A binder to the exposed face of a β-sheet has to cover nonpolar side chains while accommodating the charged ones among them. The site considered here, on nicotinate-nucleotide adenylyltransferase from Flavobacteriaceae, mixes isoleucine, leucine and aromatic residues with lysine, arginine and glutamate. The binder was a 126-residue nanobody. All structures and binding outcomes were computational predictions, and none was measured.

Target sequence: MKNVLIGLLLLGLTSLAYAQDKPANADKDADVEEVKLTGVTVKNMNSNYLNKVQDPTTPERVVQLENTAARYDLTTSDIYDGNHEAYEVIFEQTNGKIIATYNKDGQILTSFEKFTDLTLPAPVRNSLYKEYPGWTVHKDAYLVSYYEGTDTVKKLYRIQLRKENQKLNLKCDVDGNIL

Starting nanobody: QVQLVESGGGLVQAGDSLRLSCAASGRTDDIDAMAWFRQAPGKEREFVAAINVVFDITYYADSVRGRFTISKDNAKNTVNLRMNSLKSEDTAIYYCAASDAIIPLSRLSESAYDYWGQGTQVTVSS

Residues were numbered sequentially along each chain, not by an antibody scheme. Every substitution was made in the nanobody, and each variant was built on and compared with the current lead, initially the starting design.

## Variant 1

L105→S replaced a CDR3 leucine that lay against target F112 and hydrogen-bonded through its backbone to target E88. The variant scored about level with the current lead and was not kept. Serine only grazed target T101, and binder I57 left target F112, while binder F55 gained target K155. Leucine thus seemed dispensable here.

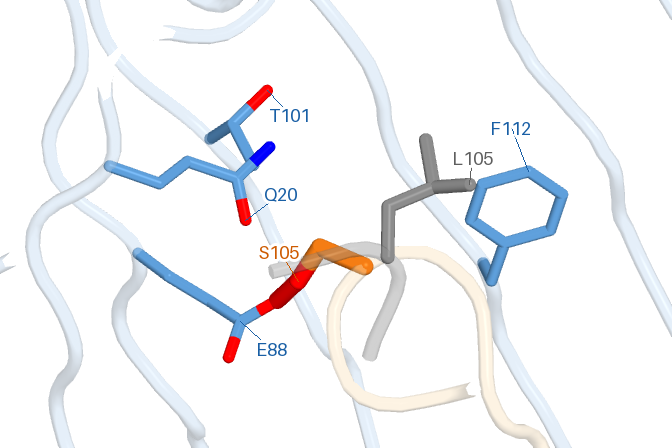
L105→S near target E88, T101 and F112, with the old side chain gray, the new one orange and target residues blue. Here and below, any dashes link polar atoms that lie close in one sampled model; some don't hold up in repeat predictions, and the text doesn't count them.

## Variant 2

D29→P altered a CDR1 aspartate that formed a hydrogen bond to target Q160 and a salt bridge with target K167. It ranked lower and was dropped. Proline touched only target N169, and its nonpolar ring probably offered too little in exchange for those two interactions.

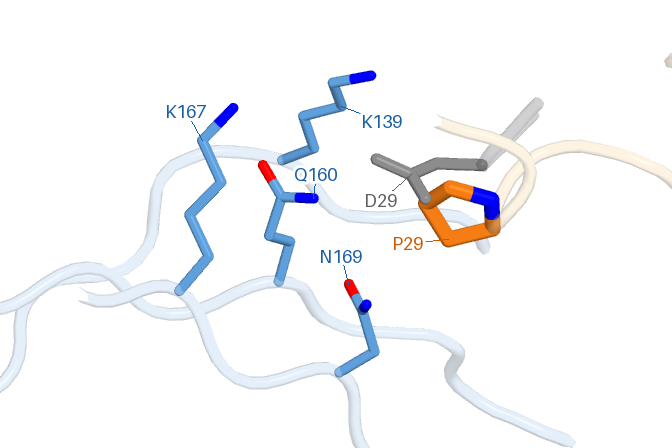
D29→P with target Q160, K167 and N169.

## Variant 3

V54→I in CDR2 was combined with P104→L in CDR3; the original residues rested on target L143 and I99, respectively. The pair greatly underperformed in silico and was discarded. No reliable complex was predicted, so the effects of added bulk at 54 and a lost proline constraint at 104 could not be separated.

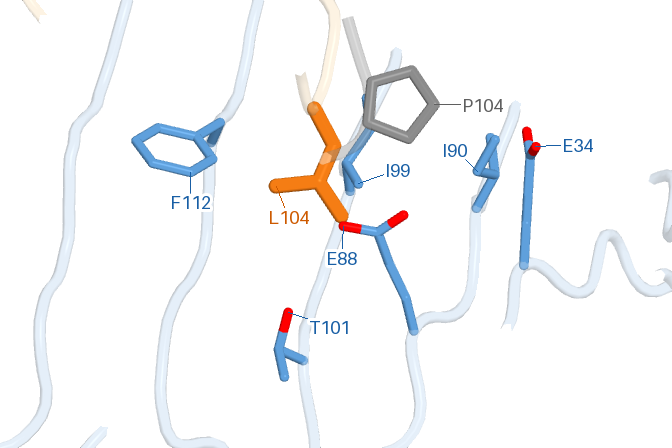
P104→L near target I90, I99 and F112.

## Variant 4

I102→M changed a CDR3 residue that contacted target I99, F112, E113 and K114. The ranking was essentially unchanged, and isoleucine stayed. Methionine kept target F112 and reached target L143 in place of the others, suggesting that a flexible hydrophobic chain could find comparable packing.

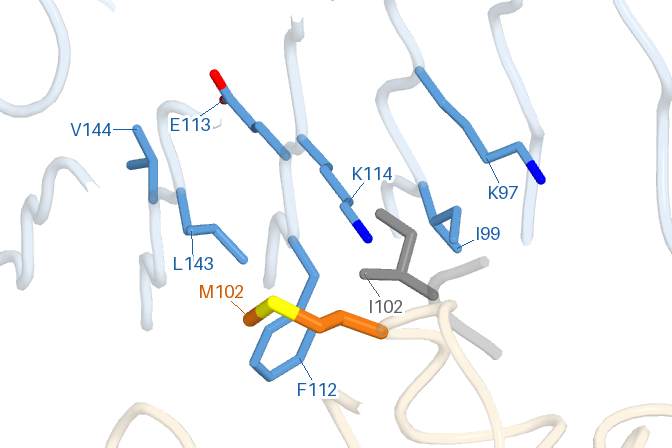
I102→M among target I99, F112, K114 and L143.

## Variant 5

V54→L lengthened the valine beside target L143. This variant scored far below the current lead and was rejected. Its binding mode could not be modelled with confidence. Together with variant 3, this suggested little room for an extra carbon at 54.

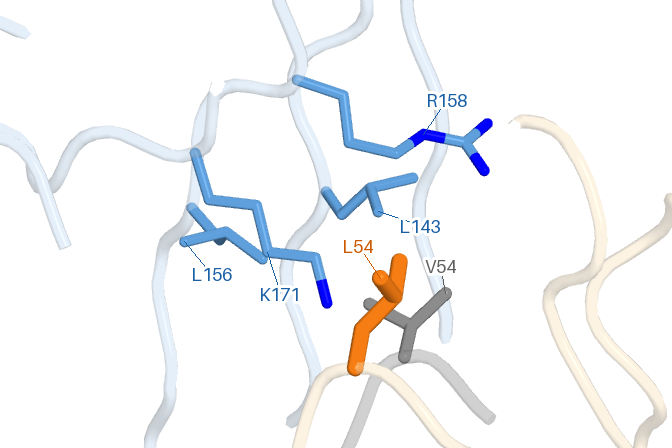
V54→L beside target L143, L156 and R158.

## Variant 6

D30→S was paired with F55→V. The CDR1 aspartate had formed a salt bridge with target K139, and the CDR2 phenylalanine had covered target L143, V144, S145, K154 and L156. The result was far inferior by the score and was set aside. No dependable placement emerged; losing the charge, the broad ring or both could have been responsible.

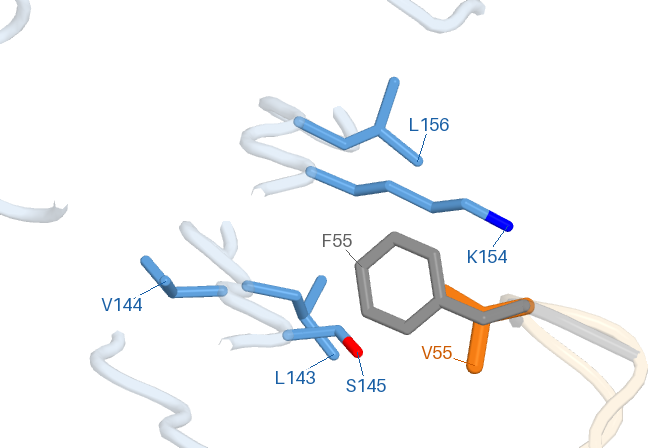
F55→V near target L143, S145, K154 and L156.

## Variant 7

I102→Y and L105→R replaced two CDR3 residues that both touched target F112, the first also meeting target I99, E113 and K114 and the second bonding to target E88. The variant ranked lower and was not retained. The nanobody shifted, leaving tyrosine just brushing target I99 and arginine without a stable partner. These larger, more polar residues may have fitted poorly, although neither was tested alone.

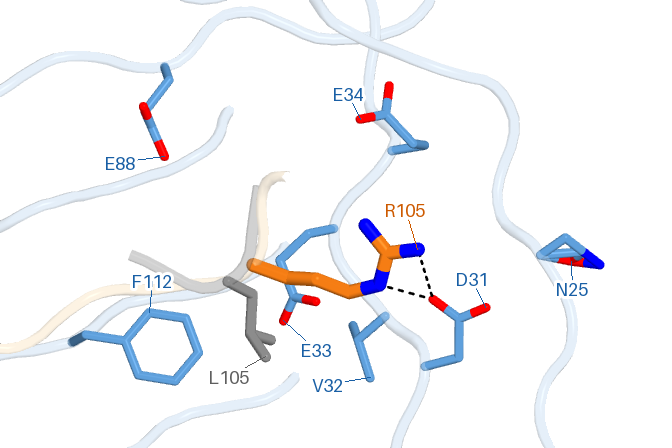
L105→R with target E34, E88 and F112.

## Variant 8

L108→P changed a CDR3 residue that had no persistent contact with the target. It outperformed the current lead in silico and took its place. Proline made no lasting contact either, but binder I102 gained packing against target K97. Because proline restricts the backbone, it may have steadied a favorable loop shape.

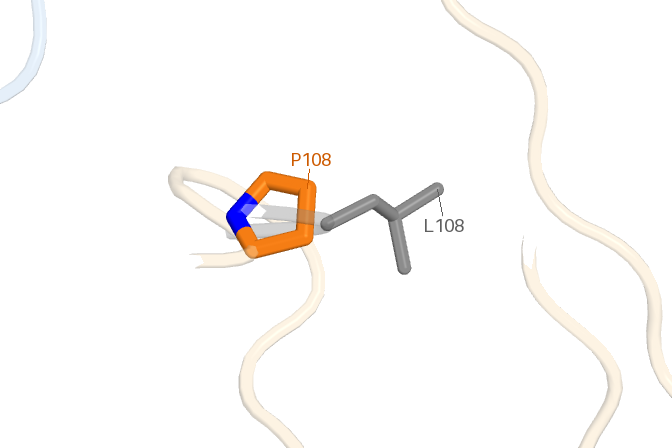
L108→P, with no target residue close enough to be drawn.

## Variant 9

I103→V and S106→L were introduced together in CDR3. The isoleucine had skimmed target I99, while the serine touched target V4 and hydrogen-bonded to target E88 through both side chain and backbone. The pair scored above the current lead, and both were carried forward. Valine remained peripheral, whereas leucine kept the backbone bond and settled against target A86, E88 and T101. This packing plausibly outweighed the lost hydroxyl bond, but neither substitution was isolated.

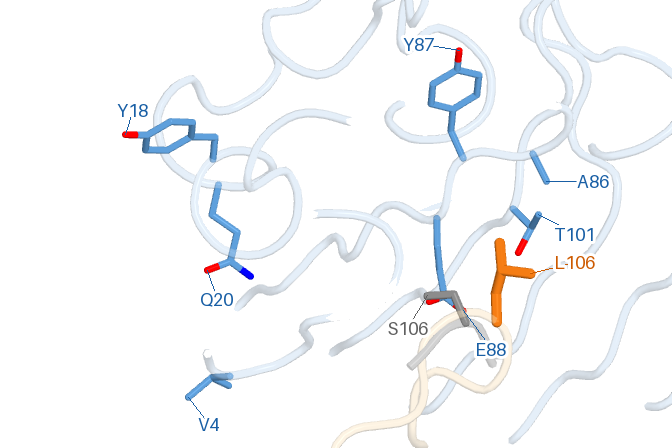
S106→L near target V4, A86, E88 and T101.

## Variant 10

L106→F and R107→L altered adjacent CDR3 residues whose backbones both bonded to target E88. The leucine also contacted target A86 and T101, and the arginine target I6 and L8. The variant ranked much lower and was abandoned. Phenylalanine retained only target A86, and the new leucine lay against target V4 and E88. The backbone bonds from binder positions 105, 106 and 107 to target E88 all disappeared, a likely cause that could not be assigned to either substitution.

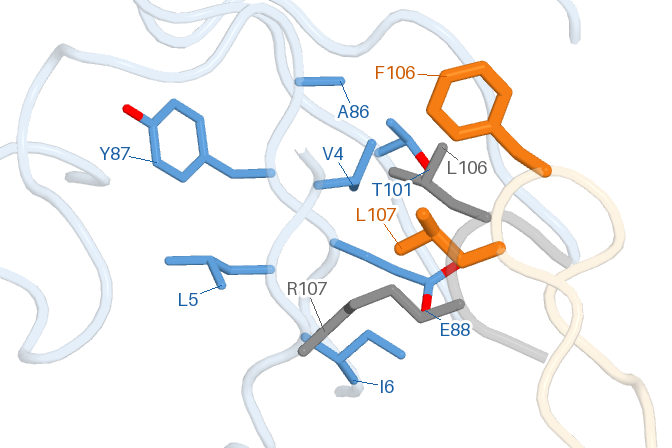
L106→F and R107→L near target V4, A86, E88 and T101.

## Variant 11

F55→L exchanged the ring spanning target L143, V144, S145, K154 and L156 for an aliphatic chain. It was inferior by the score, so phenylalanine stayed. Leucine packed against target L143 alone and made a backbone hydrogen bond to target K154. New contacts from binder I31 and V54 to target R158, and from V54 to target K171, apparently did not make up for the reduced coverage.

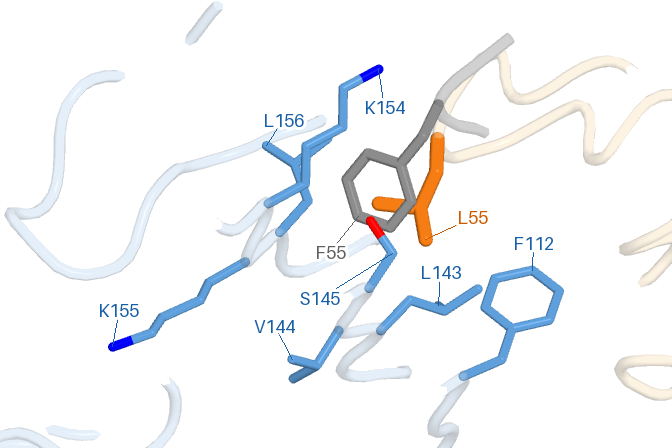
F55→L with target L143, V144, S145, K154 and L156.

## Variant 12

N52→L replaced a CDR2 asparagine that had no consistent target partner. The variant was superior by the score and became the current lead. Leucine lay against target F112, which binder L105 no longer touched, while binder F55 gained target K155 and binder P104 gained target I90. A nonpolar chain probably suited the neighboring aromatic ring better than an amide did.

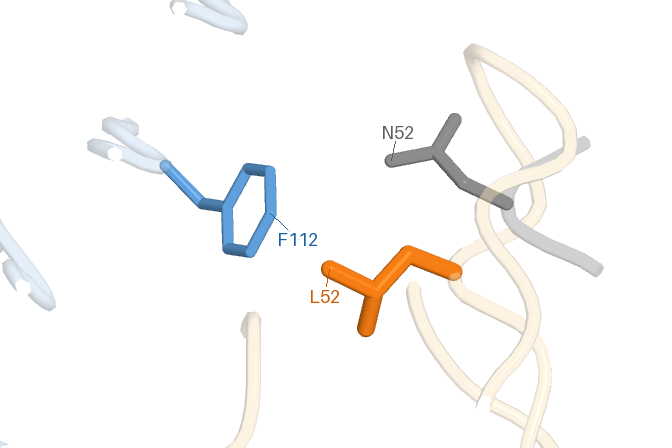
N52→L beside target F112.

## Variant 13

F55→R placed a positive charge where the ring contacted target L143, V144, S145, K154, K155 and L156. It scored far below the current lead and was discarded. The nanobody moved, and binder I57 reached target Y147. Arginine retained only target K154, bringing like charges together, so repulsion probably compounded the loss of packing.

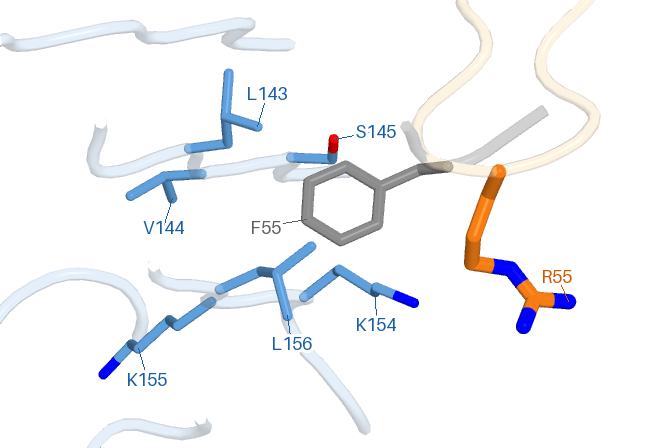
F55→R near target L143, K154, K155 and L156.

## Variant 14

I57→L moved the branch point of a CDR2 side chain resting on target F112. It underperformed in silico and was not adopted. Leucine kept that contact and added target Y147, but the binding orientation changed. Isoleucine's particular shape may have seated the loop better.

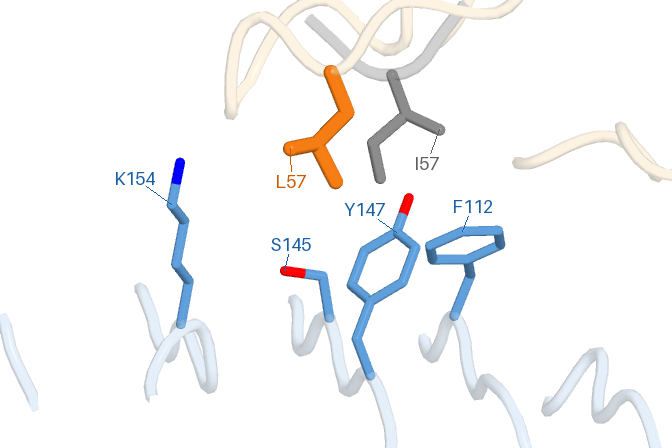
I57→L with target F112 and Y147.

## Variant 15

I57→V shortened the same neighbor of target F112, and P108→I replaced the proline that lacked a target partner. The combination ranked lower and was dropped. Valine still touched target F112 and I108 remained unengaged, but the nanobody shifted and binder F55 lost target K154, K155 and L156. Either substitution might have caused this displacement.

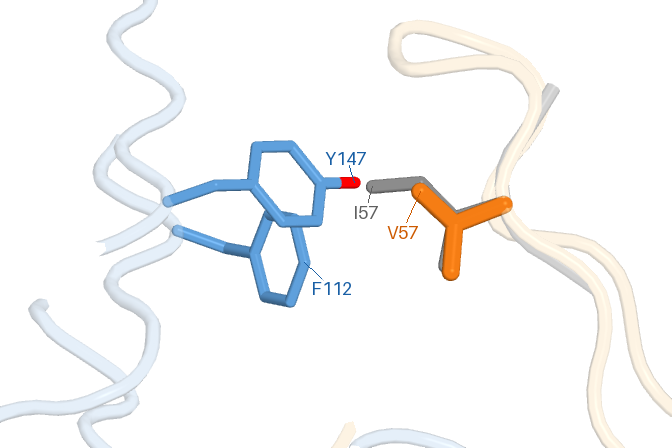
I57→V near target F112 and Y147.

## Variant 16

D29→Y replaced the aspartate, which in the current lead formed a salt bridge with target K167 and a hydrogen bond to target N169. The variant scored on a par with that design, and aspartate was retained. Tyrosine contacted target K139, R158, I159, Q160 and N169, hydrogen-bonding to the backbone of target residues 158–160. However, the nanobody shifted, binder L106 left target T101, and binder R107 lost its bond to target E88. Gains and losses appeared to cancel.

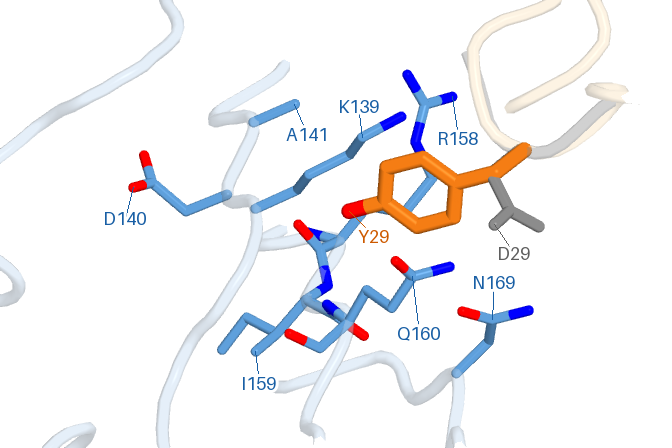
D29→Y among target K139, R158, I159, Q160 and N169.

## Variant 17

D100→Y and P108→T changed a CDR3 aspartate whose backbone bonded to target K114 and the proline that had no stable contact. The pair was far inferior by the score and was rejected. The predicted complex was too uncertain for contacts to explain the result, and neither substitution could be singled out.

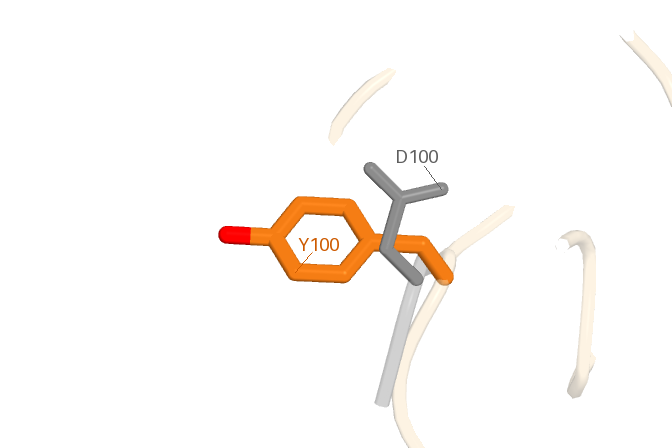
D100→Y, with no target residue close enough to be drawn.

## Resulting design and site preferences

Variant 12 was the best overall, carrying N52→L, I103→V, S106→L and L108→P. It ranked far above the starting nanobody, with a confidently predicted interface.

Final sequence: QVQLVESGGGLVQAGDSLRLSCAASGRTDDIDAMAWFRQAPGKEREFVAAILVVFDITYYADSVRGRFTISKDNAKNTVNLRMNSLKSEDTAIYYCAASDAIVPLLRPSESAYDYWGQGTQVTVSS

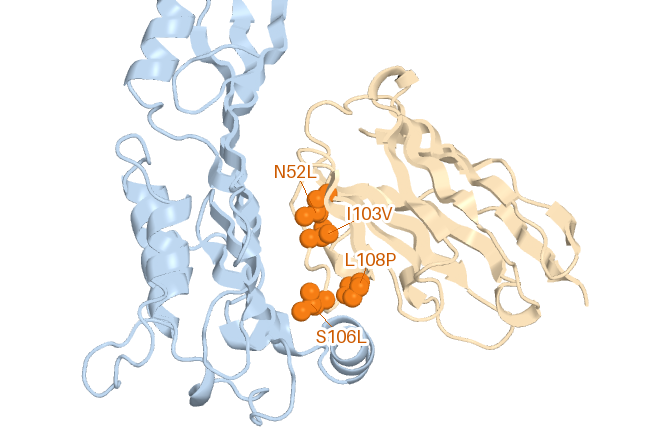
The final complex, with the target pale blue, the nanobody pale orange and side chains that differ from the start shown as orange spheres.

The predictions favored closely fitted hydrophobic side chains in CDR2: a broad aromatic ring at binder 55 across target L143–S145 and K154–L156, valine at 54 beside target L143, and leucine at 52 with isoleucine at 57 against target F112. In CDR3, they favored isoleucine or methionine at 102, proline at 108 and, as a pair, valine at 103 with leucine at 106. Backbone bonds from binder 105–107 to target E88 and from binder D100 to target K114 completed this side of the interface, along with binder P104 against target I90 and I99.

The favored design also matched the target's basic residues with CDR1 aspartates: binder D29 with target K167, binder D30 with target K139, and the unvaried binder D32 with target K114 and R158. Tyrosine was tolerated at 29, as was serine at 105. The predictions disfavored enlarging binder 54, replacing the ring at 55 (especially with a positive charge beside target K154), leucine at 57, proline at 29, and changes that stripped the CDR3 backbone away from target E88.